User: The target is a Mu-like prophage FluMu N-terminal domain-containing protein from Acetobacter: MATPPKKPEIDPALEDAKKAFEGSVAVTSNGHDCVVRPGEIIVICRDPGFRRAGIEHKAMKVYKPGELKKHQLETLRTEPKLEIIEVG

The starting binder is an antibody Fv: VH: QITLKESGPTLVKPTQTLTLTCTFSGFSLSNPYLGVSWIRQPPGKALEWLASINHLSNVFNNPSLKSRLTVTKDTSKNQVVLTMTNMDPVDTATYYCARIISIMGLPMGLDVWGQGTLVTVSS VL: DIQMTQSPSSLSTSVGDRVTITCRASQGFRNNLAWYQQKPGKAPKLLIYANDILLSGVASRFSGSGSGTDFTFTISSLQPEDVATYFCQQRYLGILTFGQGTKLEIK

Where do they meet?

Reply: The heavy chain (HC) and light chain (LC), each numbered sequentially, cover a target helix bearing Leu14, Ala17 and Phe21, and strands including Val25, Ala26 and His32 through Val35. HC CDR3 lays hydrophobic side chains across this surface, while target Asp11, Asp33, Arg37 and Lys64 form salt bridges with the binder. All structures and binding effects here are computed estimates awaiting experimental confirmation.

User: With the start as the reference, what about HC Asn31 to Ser, LC Tyr49 to Pro and LC Leu93 to Val?

Reply: Predicted affinity is lower. Proline gives up the tyrosine's contacts with target Ala17 and Phe21, valine scarcely reaches target Gly31, and serine loses a marginal touch on target Leu14. Reduced packing is a plausible cause, though no single change can be blamed.

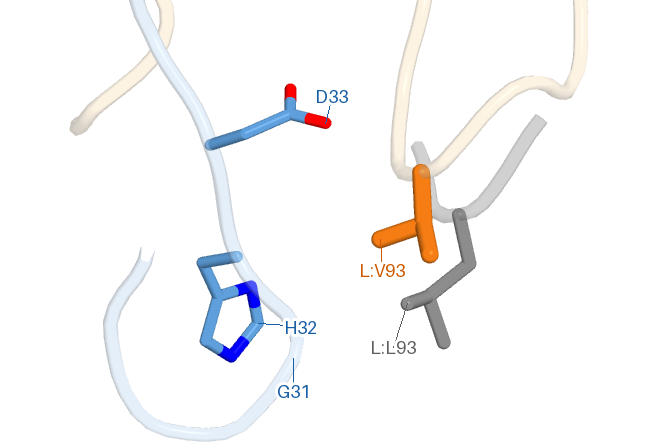
LC Leu93 to Val near target Gly31, His32 and Asp33, with the old side chain gray, the new orange and the target blue. Throughout, dashed lines are the polar contacts of just the one model drawn; the text counts only contacts that most of the models share.

User: HC Arg99 to Pro with HC Leu106 to Phe?

Reply: This mutant underperforms badly in silico. Arg99 pairs with target Asp11 in the reference, and Leu106 lies along target Asp33 through Val35. The mutant cannot be placed reliably, so its contacts offer no explanation.

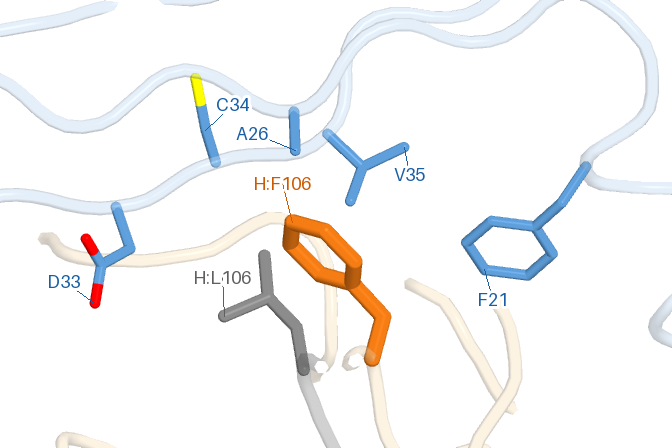
HC Leu106 to Phe, with target Phe21, Ala26 and Asp33 through Val35.

User: LC Phe29 to Arg?

Reply: Predicted affinity is about the same. Phenylalanine touches target His32, Cys34 and Met60, whereas arginine keeps only His32, suggesting the ring is dispensable in this setting.

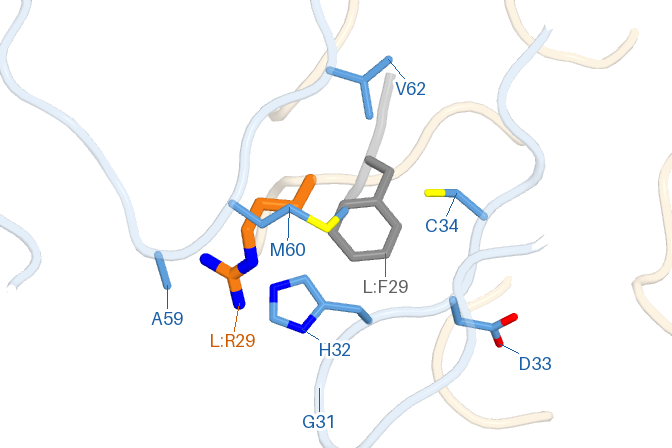
LC Phe29 to Arg, with target His32, Cys34 and Met60.

User: And LC Asn31 to Leu?

Reply: The prediction hardly moves. Leucine's side chain cannot replace the amide's hydrogen bond to the target Val35 backbone, so that bond appears to contribute little.

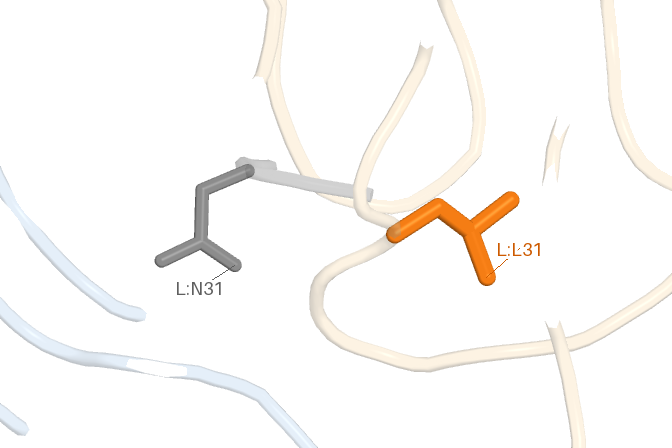
LC Asn31 to Leu, with the old binder overlaid on the new pose and no target residue close enough to draw.

User: What does HC Tyr33 to Asp do?

Reply: It leaves predicted affinity essentially unchanged. Aspartate still meets target Leu14 and replaces packing against target Lys18 with a salt bridge, perhaps an even trade.

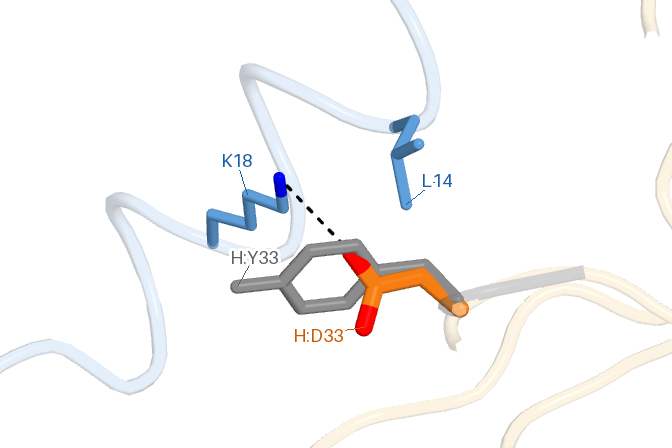
HC Tyr33 to Asp, with target Leu14 and Lys18.

User: HC Leu106 to Ile?

Reply: Predicted affinity increases, and this mutant becomes the reference. Both isomers rest against target Asp33, Cys34 and Val35, but HC Ile103 now reaches Val35 too. Branching nearer the backbone may fit the loop more snugly against this strand.

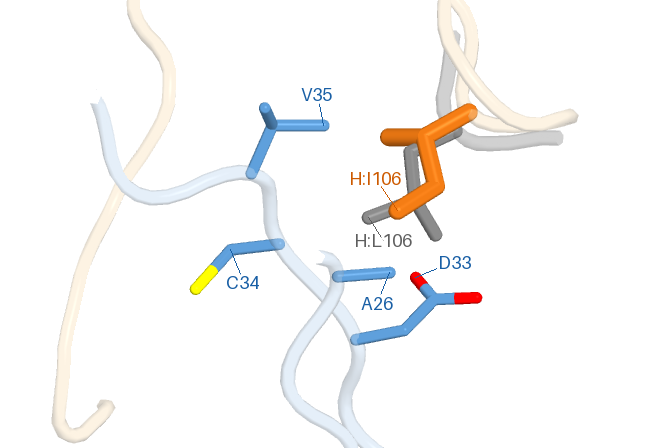
HC Leu106 to Ile, with target Ala26 and Asp33 through Val35.

User: What if HC Ile106 then goes to Arg?

Reply: The two perform alike in silico, so isoleucine stays. Arginine keeps target Val35 and exchanges Asp33 and Cys34 for Ala26 and a hydrogen bond to Thr28. New backbone hydrogen bonds from LC Phe29 may help offset packing lost elsewhere.

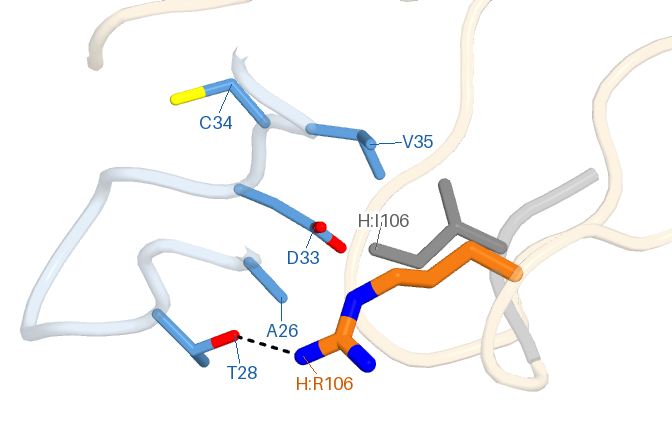
HC Ile106 to Arg, with target Ala26, Thr28 and Asp33 through Val35.

User: HC Met108 to Arg together with LC Tyr92 to Asp?

Reply: The pair is predicted to destabilize the complex. Arginine retains target Phe21 and adds Val35, while aspartate hydrogen-bonds to target His32 where tyrosine rests against it. Placing charge against hydrophobic residues may be costly, as may losing the ring, but the effects are not separated.

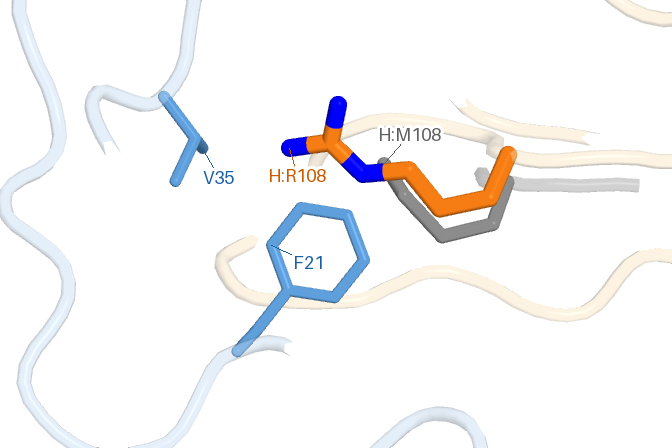
HC Met108 to Arg, with target Phe21 and Val35.

User: HC Arg99 to Tyr, LC Gln27 to Asp and LC Ile53 to Ala?

Reply: Predicted affinity decreases. Tyrosine touches target Asp11 without the salt bridge, alanine loses target Arg37, and HC Tyr33 and Leu34 come off the helix. A new salt bridge from LC Asp27 to target Lys58 apparently cannot compensate.

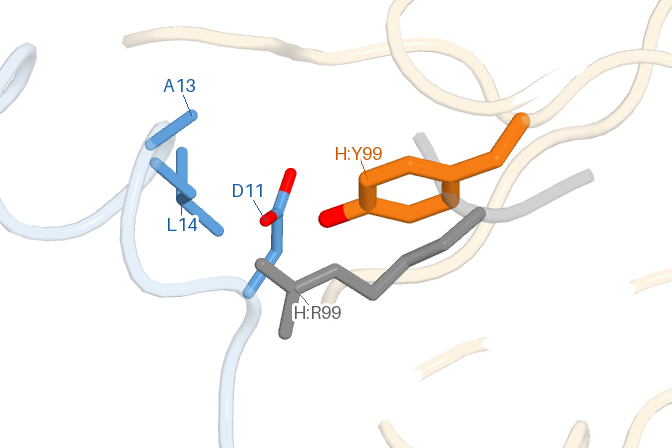
HC Arg99 to Tyr, with target Asp11, Ala13 and Leu14.

User: How about HC Ile101 to Val with LC Leu93 to Val?

Reply: Predicted affinity is far lower. HC Val101 holds target Leu14 but loses Ala13, LC Val93 shifts from target His32 to Gly31, and HC Ile103 leaves target Val35. Shorter side chains may loosen the fit, though these modest differences do not fully explain so large a drop.

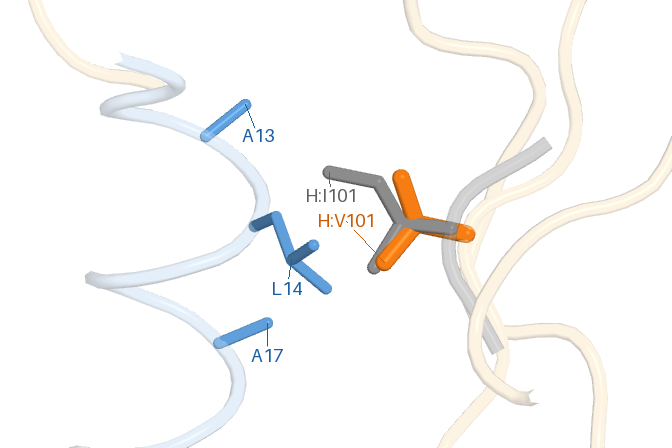
HC Ile101 to Val, with target Ala13, Leu14 and Ala17.

User: On LC, Arg30 to Val, Asn51 to Asp and Ser56 to Gly?

Reply: This mutant outperforms the reference in silico and replaces it. Asp51 forms a salt bridge with target Lys64, where asparagine has no stable contact. Val30 sheds arginine's contacts, including a salt bridge to target Glu40, but also its possible repulsion from target Arg37. Gly56 loses a hydrogen bond to target Asp16. The new charge pair may help, but the credit belongs to the set.

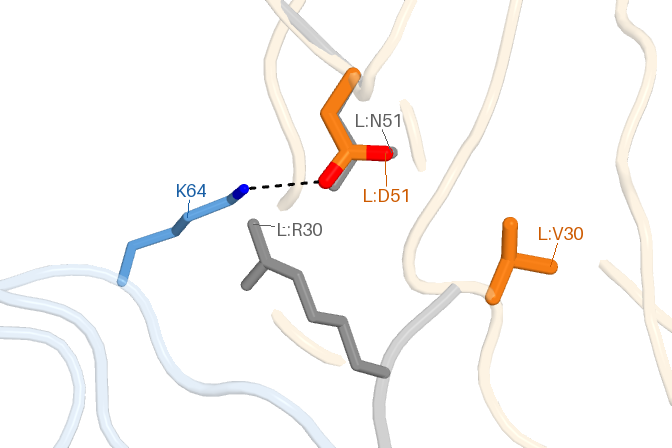
LC Arg30 to Val and Asn51 to Asp, with target Lys64 and the old binder overlaid on the new pose.

User: HC Met104 to Leu?

Reply: Predicted affinity holds steady, and methionine stays. Leucine keeps target Val25 and Ala26 while losing Ser24, so either hydrophobic side chain seems adequate.

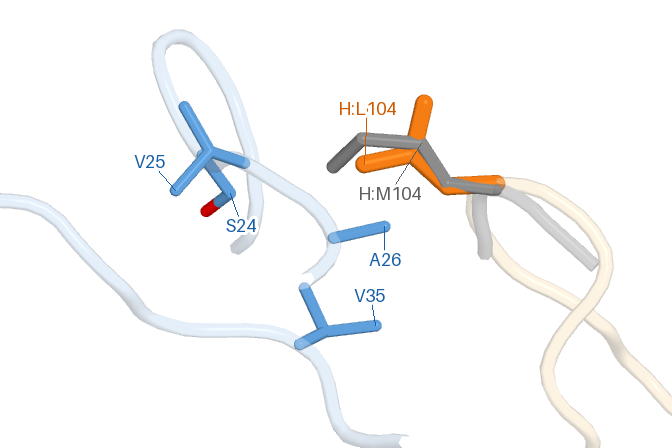
HC Met104 to Leu, with target Ser24 through Ala26 and Val35.

User: HC Met104 to Trp, LC Asp51 to Gln and LC Tyr92 to Leu?

Reply: The computed result is roughly a tie, leaving the reference in place. Tryptophan adds target Val35 and hydrogen bonds to Ser24, and leucine preserves the contact with target His32. Glutamine loses target Lys64, but LC Asp52 switches to it from target Arg37. Gains and losses may cancel.

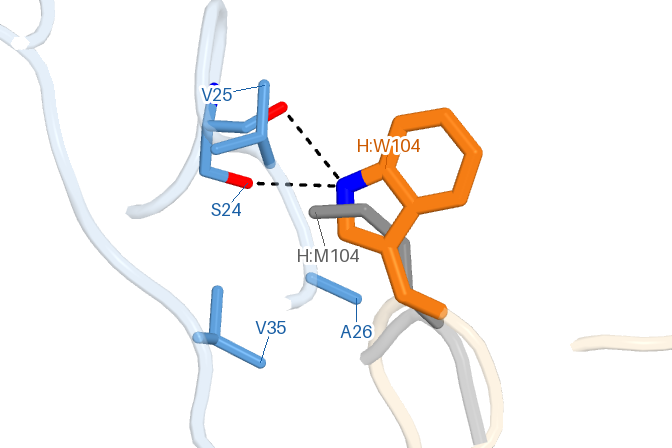
HC Met104 to Trp, with target Ser24 through Ala26 and Val35.

User: HC Arg99 to Glu?

Reply: This change is predicted to destabilize the complex. The salt bridge to target Asp11 disappears, and HC Tyr33 and Leu34 again leave the helix. The tyrosine mutant shows the same losses, suggesting that a positive charge here helps seat the neighboring loop.

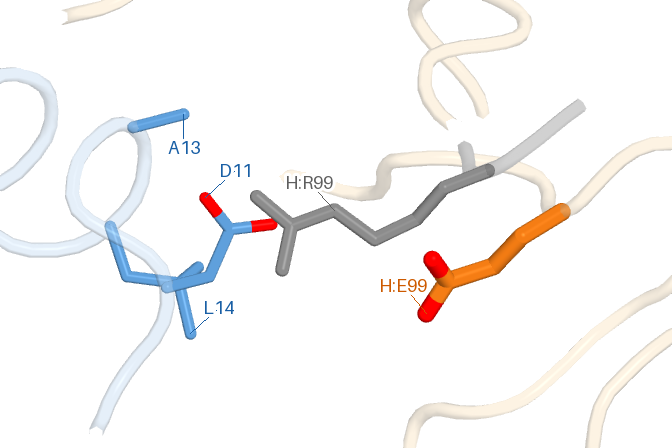
HC Arg99 to Glu, with target Asp11, Ala13 and Leu14.

User: HC Met104 to Leu with LC Val30 to Arg?

Reply: Predicted affinity is higher, making this the reference. Leucine covers target Ser24 through Ala26, as methionine does. Unlike valine, arginine reaches target His32, Cys34 and Val62 and pairs with Glu40, despite nearby Arg37 and Lys64. LC Phe29 also gains contacts. Since Leu104 alone is neutral, arginine probably supplies the gain, at least in this combination.

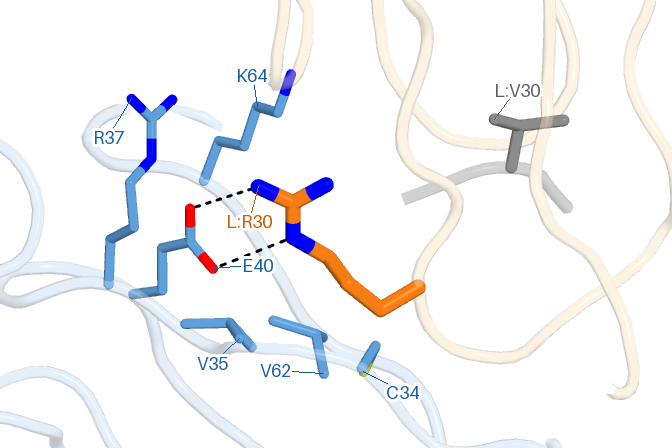
LC Val30 to Arg, with target Cys34, Arg37, Glu40, Val62 and Lys64, and the old binder overlaid on the new pose.

User: Which design is best overall?

Reply: That last mutant, with far higher predicted affinity than the start. It carries HC Met104 to Leu, HC Leu106 to Ile, LC Asn51 to Asp and LC Ser56 to Gly: VH: QITLKESGPTLVKPTQTLTLTCTFSGFSLSNPYLGVSWIRQPPGKALEWLASINHLSNVFNNPSLKSRLTVTKDTSKNQVVLTMTNMDPVDTATYYCARIISILGIPMGLDVWGQGTLVTVSS VL: DIQMTQSPSSLSTSVGDRVTITCRASQGFRNNLAWYQQKPGKAPKLLIYADDILLGGVASRFSGSGSGTDFTFTISSLQPEDVATYFCQQRYLGILTFGQGTKLEIK

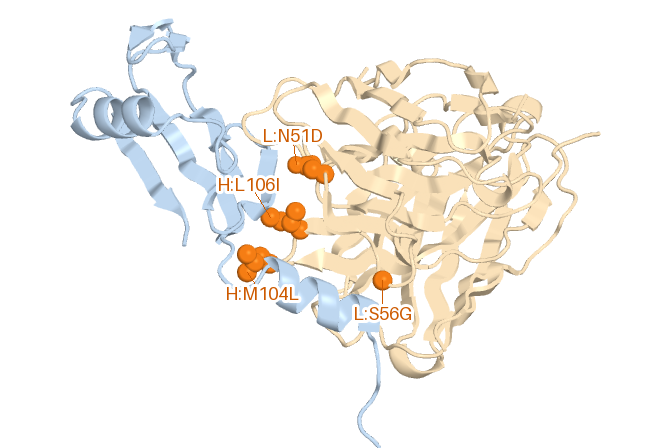
The final complex, with the target pale blue, the binder pale orange and side chains differing from the start as orange spheres.

User: What does this target want from a binder?

Reply: The predictions favor a hydrophobic HC CDR3: Ile101 against target Ala13 and Leu14, Ile103 and Met108 against Phe21 and Val35, and Leu104 and Ile106 along the strands. LC Tyr49 and Ile53 also cover target Phe21, while LC Tyr92 and Leu93 meet His32.

Around that core, they favor complementary charges: HC Arg99 for target Asp11, and LC Arg30, Asp51, Asp52 and Arg91 for target Glu40, Lys64, Arg37 and Asp33, respectively. HC positions 33, 104 and 106 and LC positions 29 and 31 tolerate some variation.

They disfavor removing the positive charge at HC 99. With less certainty, because these changes come in combinations, they also disfavor shortening HC Ile101 or LC Leu93, placing proline at LC 49, and introducing charge at HC 108 or LC 92.